Mutating a minibinder against a nuclear transport factor 2 family protein

The starting design was a 67-residue, three-helix minibinder that rested its first and third helices against a nuclear transport factor 2 family protein from Cellvibrionaceae. All structures and binding effects described here were computed rather than measured, and may be mistaken.

Target sequence: MTPQALVELVTSFYHLFESGNAEAAADLLSEDIEWHNPMPEQIPFGGEYRGRAAVIAYWTELMAALEMGPMEVDQMVAQDDTVVVVGRESSTARSTGKEYQIHWVHLYKITDGKIVYVREYNHTAAMLQAFV

Starting binder sequence: MSKELLLEVLEALLERSKDDEEIVEAIREAIKKVEALDDDDDDDSEDQKERIKEIIIDVAAARAAKR

A model of the two together, with the target as the first chain:
Amino acid sequence: MTPQALVELVTSFYHLFESGNAEAAADLLSEDIEWHNPMPEQIPFGGEYRGRAAVIAYWTELMAALEMGPMEVDQMVAQDDTVVVVGRESSTARSTGKEYQIHWVHLYKITDGKIVYVREYNHTAAMLQAFV
Amino acid sequence: MSKELLLEVLEALLERSKDDEEIVEAIREAIKKVEALDDDDDDDSEDQKERIKEIIIDVAAARAAKR
């Protein structure tokens, strides 16, 4: 795929996720998707997930724990099979009512028009203060 | 979301919760509710989708409250 086509795929994925259409967003994932979001123990979501159903379960845990604000994409860089996205989000931890604001990085790998690997890199120290 | 996918999502949540009896019980009750939806042909597809979403949210909320 061209770099532009990779960027368009990831852009479509974010649009579907933000619209709340989890099944359509999951259709852009491979069946064997690996999704990684390491988090400290105090944050009630994160870890490693394999398969579409596990990823949907993770997204459900996110929505249960967070009142999510809109995410903003600042930059995308695509090369070979990889897209790296730099962005921002503001969210509120439902358990405490505390807000956090972070910059994040998402790394995607794409094969045959499907996302096969995701790793999130979050400012977990800033997030953690909202959960304590 | 299809019944089959919803059951797979609930199974995934169950696997991650096996050490918590209250969460396991909540997930098993949610699975029973999903199975009952398929045996009830009288529901509108829109009403069925809302019931499925509520079941997922209830399970996720129970997990979040325990962590």

Along the binder's helix 1, Leu5, Val9 and Leu13 lay on a helical patch formed by target Ala53, Ile56 and Ala57. At one end, binder Met1 and Leu5 met target Glu23, and at the other, binder Arg16 hydrogen-bonded to target Tyr49. On helix 3, binder Ala60 sat against target Thr60 and Glu61, and binder Arg63 formed a salt bridge with that glutamate. The binder's terminal Arg67 reached a target loop at Pro44. Each variant was made from the best design so far, the baseline, and compared with it.

The L5Y variant scored below the starting design. Leu5 had fitted against target Glu23, Ala53 and Ile56, whereas the tyrosine variant could not be placed reliably. A large, rigid ring may have been too much for this spot.

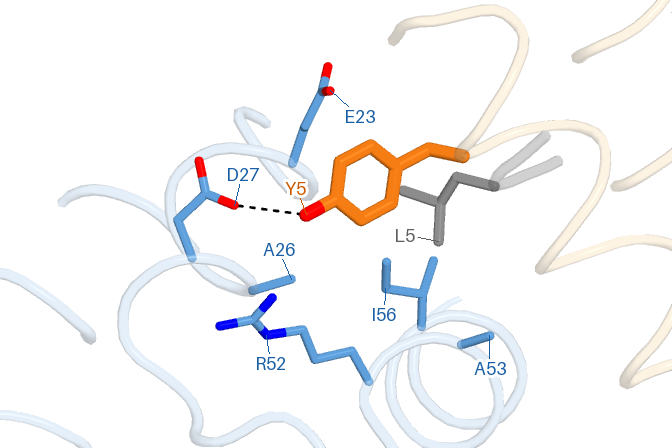
L5Y near target Glu23, Ala53 and Ile56, with the old side chain in gray, the new one in orange and target residues in blue. Each close-up shows one of several predicted models, with close polar atoms joined by dashes; some don't hold up in repeat predictions, and the text doesn't count them.

Together, V9K, I56L and R67E made a poorer predicted binder, with no dependable pose. Lysine put a charge where Val9 had covered target Ala53, Ile56 and Ala57, and glutamate reversed the charge of the residue that had met target Pro44. Binder Ile56 had only grazed target Thr60. The blame could not be assigned to any one mutation.

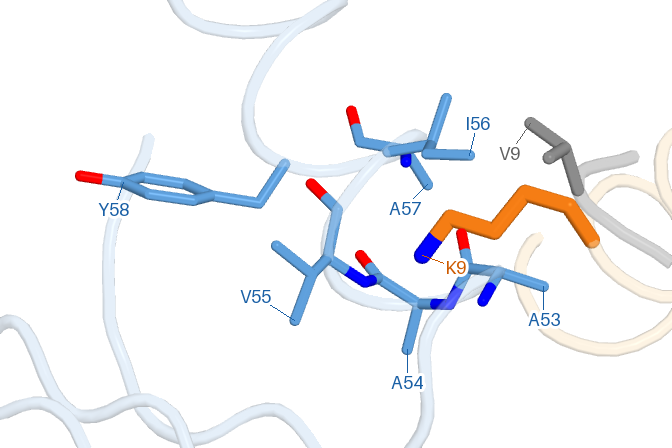
V9K overlaid on the earlier design's pose, near target Ala53, Ile56 and Ala57.

The combination of S2R, E8Y and R67G underperformed in silico, and its position on the target was uncertain. Ser2 and Glu8 had been marginal to the interface, while Arg67 had hydrogen-bonded to the backbone of target Pro44. Losing that bond may have mattered, but so may the new bulk near the binder's N-terminus.

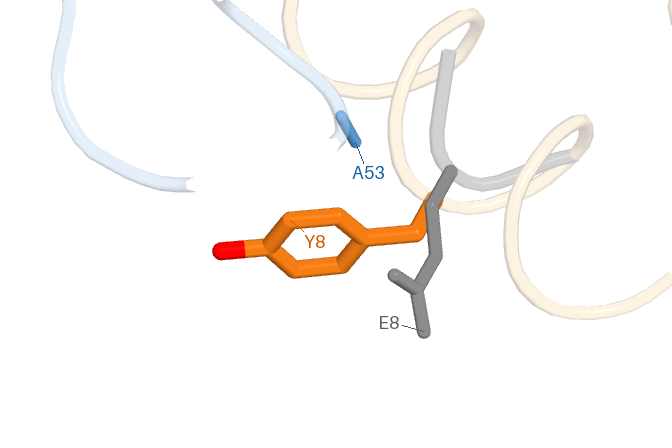
E8Y overlaid on the earlier design's pose, beside target Ala53.

I57R, on helix 3, scored about level with the baseline and was not kept. The isoleucine had made no consistent contact, and the arginine lay against target Thr60 without evident benefit.

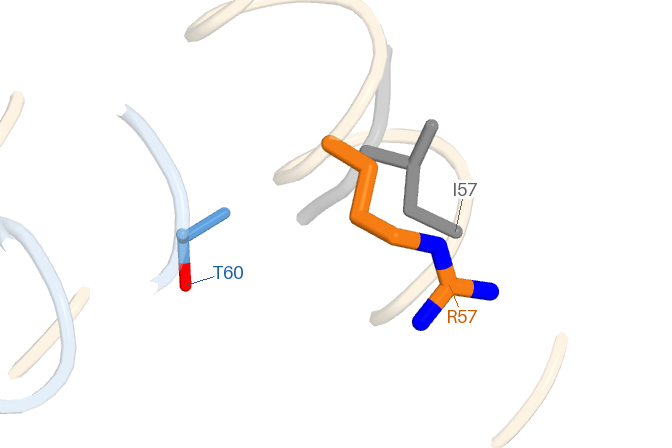
I57R beside target Thr60.

The predicted effect of A60L was strongly positive, and this variant became the baseline. The alanine had sat against target Thr60 and Glu61, whereas the leucine reached target Ala64, which binder Ala61 now met as well. The salt bridge from binder Arg63 to target Glu61 disappeared. Helix 3 seemed to have settled differently, with nonpolar packing more than repaying the lost ion pair.

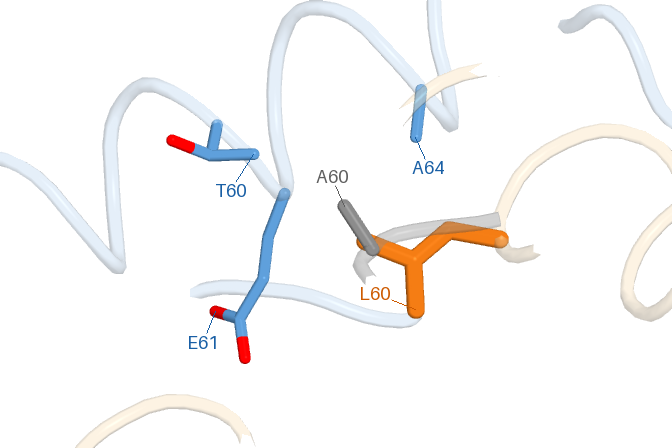
A60L with target Thr60, Glu61 and Ala64.

L13A scored far below the new baseline. Leu13 had by now spanned target Ala57, Thr60 and Glu61, and with alanine there was no convincing docked arrangement. A methyl group probably left a gap in the middle of the interface.

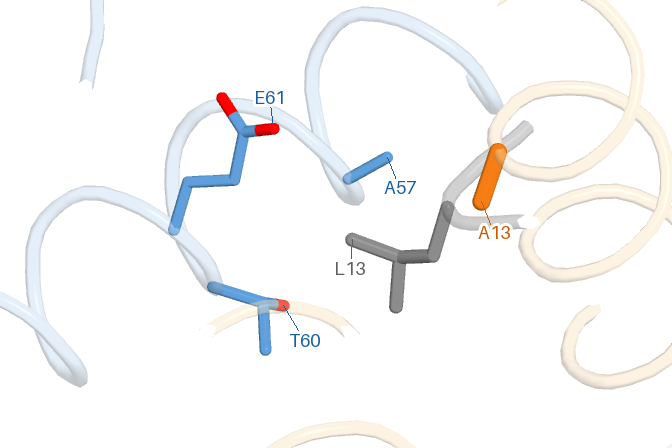
L13A facing target Ala57, Thr60 and Glu61.

M1I, S2A and E8L together had a negative predicted effect. Met1 had lain against target Glu23 and Ile56 and made a backbone hydrogen bond to the glutamate, which isoleucine merely brushed. Ala2 kept the backbone bond that Ser2 had made to the same residue, and Leu8 was as peripheral to target Ala53 as Glu8 had been. The loss at position 1 was a plausible cause, though it was not isolated.

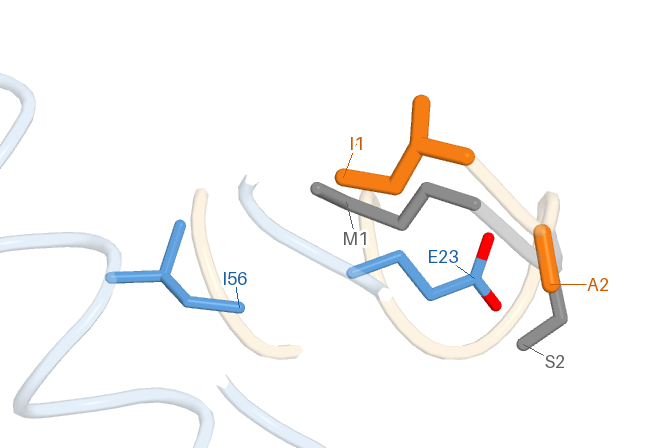
M1I and S2A with target Glu23 and Ile56.

I57R, now on the Leu60 background, underperformed the baseline in silico. In this setting binder Ile57 had been nestled against target Thr60, Met63 and Ala64, and arginine only skimmed the threonine and alanine. The mutation that had been neutral earlier apparently carried a cost once the isoleucine had packing to lose.

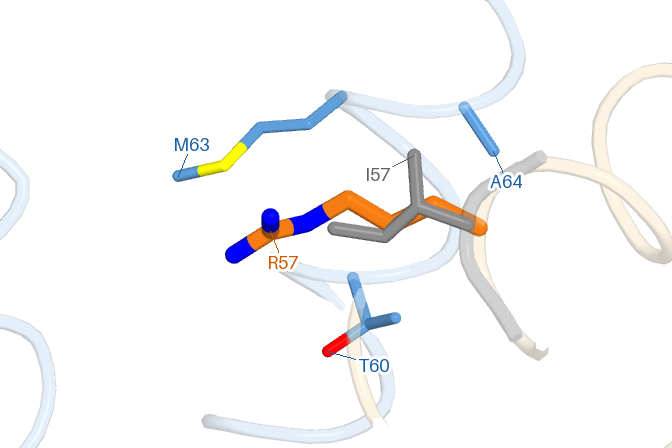
I57R with target Thr60, Met63 and Ala64.

L13S gave a much poorer predicted binder. Of the surface that leucine had covered, serine kept just a glancing contact with target Ala57. Binder Leu60 also came away from target Ala64, while binder Ala64 met target Pro44. As with alanine, a short side chain seemed unable to fill this site, and the disturbance extended to helix 3.

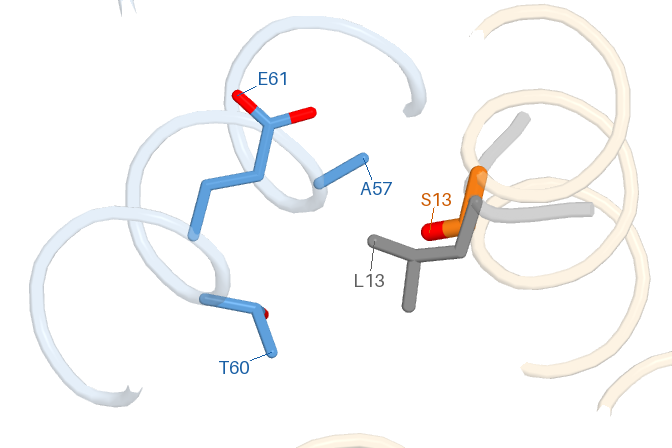
L13S with target Ala57, Thr60 and Glu61.

L5K scored far below the baseline. Lysine formed a salt bridge with target Glu23 but gave up the leucine's packing on target Ala53 and Ile56, and binder Ile57 lost touch with target Thr60. An ion pair at the rim, competing with water, was probably poor compensation for uncovering a hydrophobic surface.

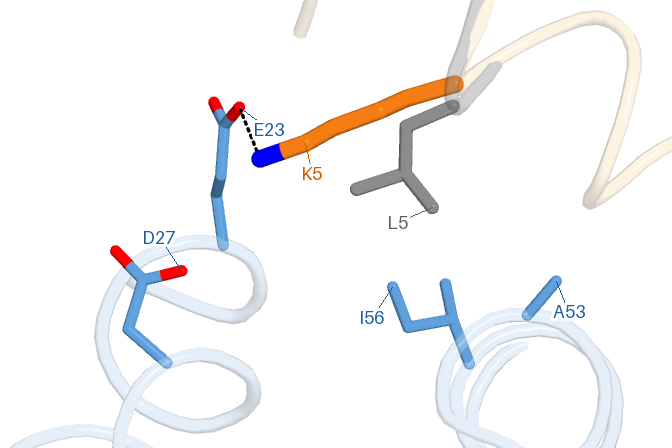
L5K among target Glu23, Asp27, Ala53 and Ile56.

The predicted effect of L5I was strongly negative. Isoleucine rested against target Glu23 instead of Ala53 and Ile56. It is the same size as leucine but branches next to the backbone, which changes its reach and suits a helix less well. With the tyrosine and lysine results, this suggested that the site needed leucine's shape as well as its hydrophobicity.

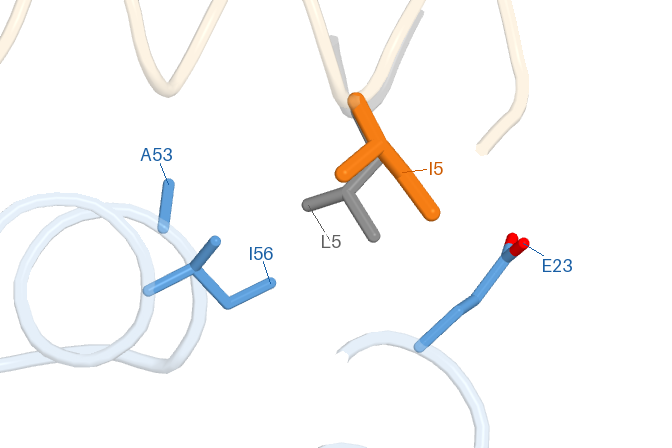
L5I with target Glu23, Ala53 and Ile56.

R16L underperformed by a wide margin in silico and left the binding mode unresolved. Arg16 had hydrogen-bonded to target Tyr49 and the backbone of Gly46, formed a salt bridge with target Glu61, and packed against the tyrosine and glutamate. Leucine could supply none of those polar bonds, which likely helped fix helix 1 in place.

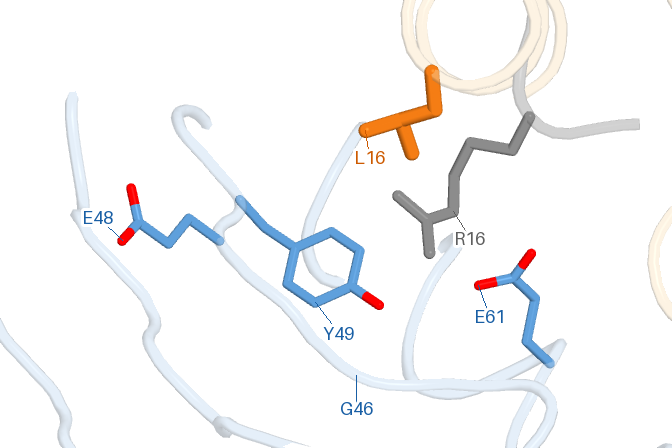
R16L with target Gly46, Glu48, Tyr49 and Glu61.

A64F outperformed the baseline in silico and replaced it. Binder Ala64 had scarcely reached target Ser95, whereas the phenylalanine lay against target Pro44, Glu61, Ala64 and Ala65. Binder Ala65 also came to rest on target Ser95. The ring appeared to fill space between the target's helix and its Pro44 loop, and proline is a good packing partner for an aromatic face.

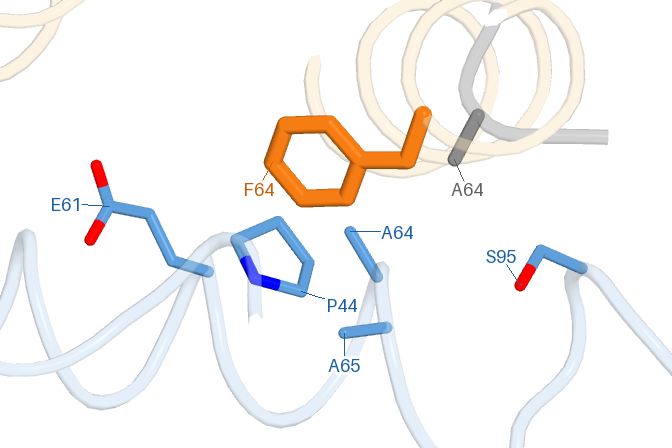
A64F among target Pro44, Glu61, Ala64, Ala65 and Ser95.

V9I was a poorer predicted binder than the Phe64 baseline. Both side chains met target Ala53, Ile56 and Ala57, so the contacts did not explain the drop. The extra carbon may have crowded an already snug fit.

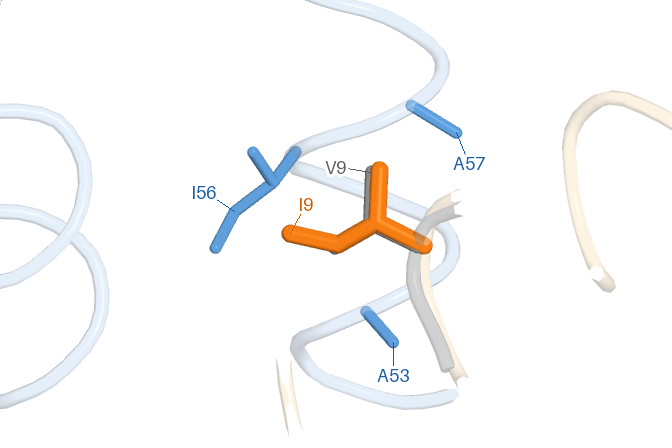
V9I against target Ala53, Ile56 and Ala57.

Q48A, K53M and I57R together scored above the baseline, and all three were carried forward. Binder position 48 made no lasting contact before or after. Met53 gained packing on target Thr60 that Lys53 had lacked, while Arg57 kept the contact with that threonine but gave up the isoleucine's contacts with target Met63 and Ala64. Since I57R alone had been neutral or harmful on earlier backgrounds, the methionine was a tempting explanation, but no variant tested it separately.

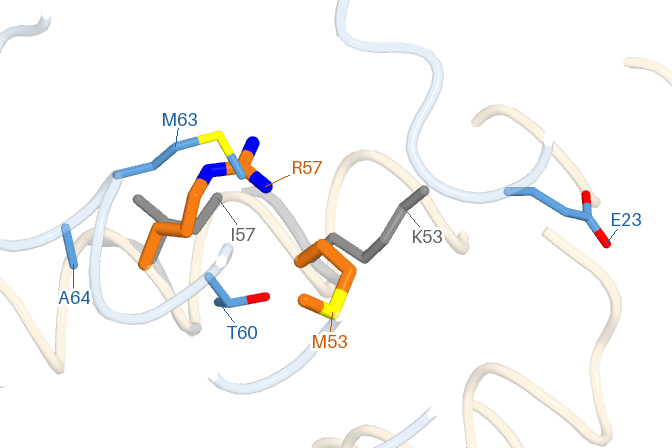
I57R and K53M with target Thr60, Met63 and Ala64.

V9L had a large negative predicted effect. Leucine still met target Ile56 and Ala57 but lost valine's contact with Ala53. Both larger aliphatic residues had thus fared worse, suggesting that the helices approached too closely here to admit more than valine.

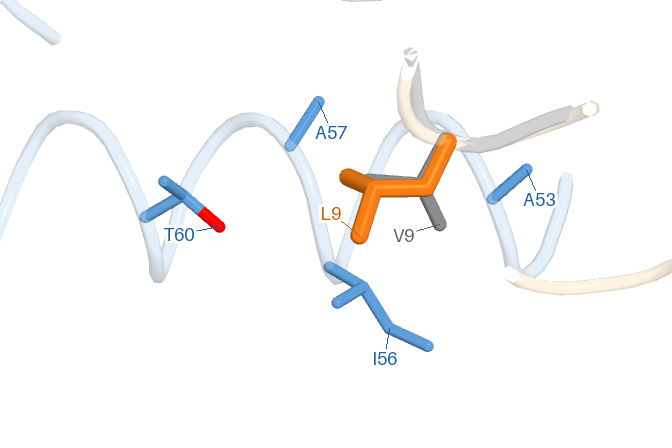
V9L with target Ala53, Ile56, Ala57 and Thr60.

A12V left predicted binding essentially unchanged, so the baseline stood. Valine packed against target Ala53, Ala54 and Ala57, which alanine had only grazed, and binder Arg67 gained a hydrogen bond to the backbone of target Glu41. The added contact brought no clear advantage, perhaps because valine is less comfortable in a helix.

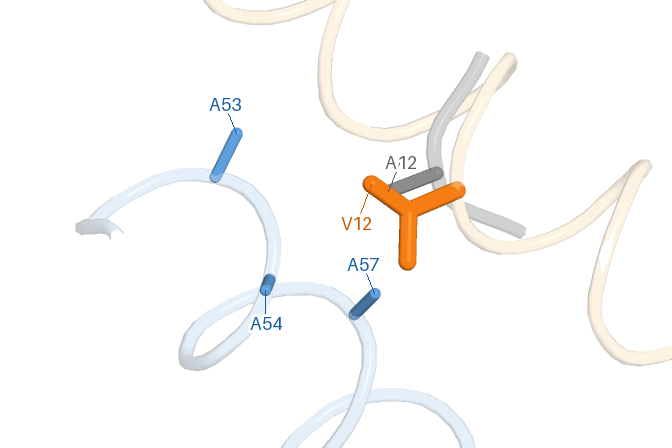
A12V over target Ala53, Ala54 and Ala57.

The variant combining L13S, V34A and R67Q scored far below the baseline and had no trustworthy pose. It removed the leucine that covered target Ala57, Thr60 and Glu61, along with the arginine that met target Pro44 and the backbone of Gln42. Val34, on helix 2, had made no regular target contact. L13S alone had been very damaging earlier and could have accounted for this result, leaving the other mutations' effects unknown.

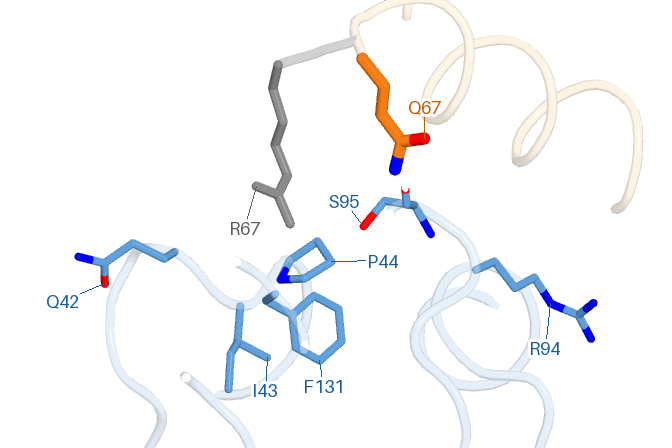
R67Q overlaid on the earlier design's pose, near target Gln42, Pro44 and Ser95.

The best design overall carried Q48A, K53M, I57R, A60L and A64F, all on helix 3. It was a far better predicted binder than the starting design, and its interface was modelled with confidence.

Final binder sequence: MSKELLLEVLEALLERSKDDEEIVEAIREAIKKVEALDDDDDDDSEDAKERIMEIIRDVLAARFAKR

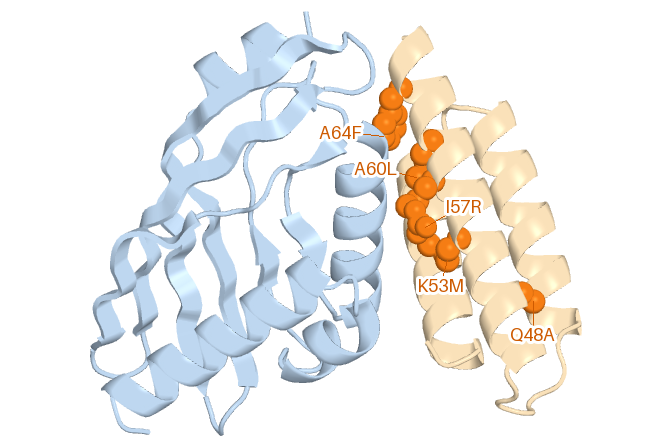
The final complex, with the target in pale blue, the binder in pale orange and the side chains that differ from the start as orange spheres.

For this target, the predictions favored a closely fitted nonpolar strip on the binder's helix 1: leucine at position 5 over target Ala53 and Ile56, a compact valine at 9, and leucine at 13 across target Ala57, Thr60 and Glu61. They also favored arginine at 16, bonding to target Gly46, Tyr49 and Glu61. On helix 3 they rewarded larger hydrophobic residues, with leucine at 60 against target Ala64 and phenylalanine at 64 beside target Pro44. Binder Met53 and Arg57, both on target Thr60, were supported only as part of a group, and the value of Met1 and Arg67 was never isolated.

The predictions argued against reshaping or charging binder position 5, enlarging 9, shrinking 13 or making 16 nonpolar. Even conservative swaps at 5 and 9 lowered predicted binding, and an added salt bridge or extra contact was no guarantee of a better design.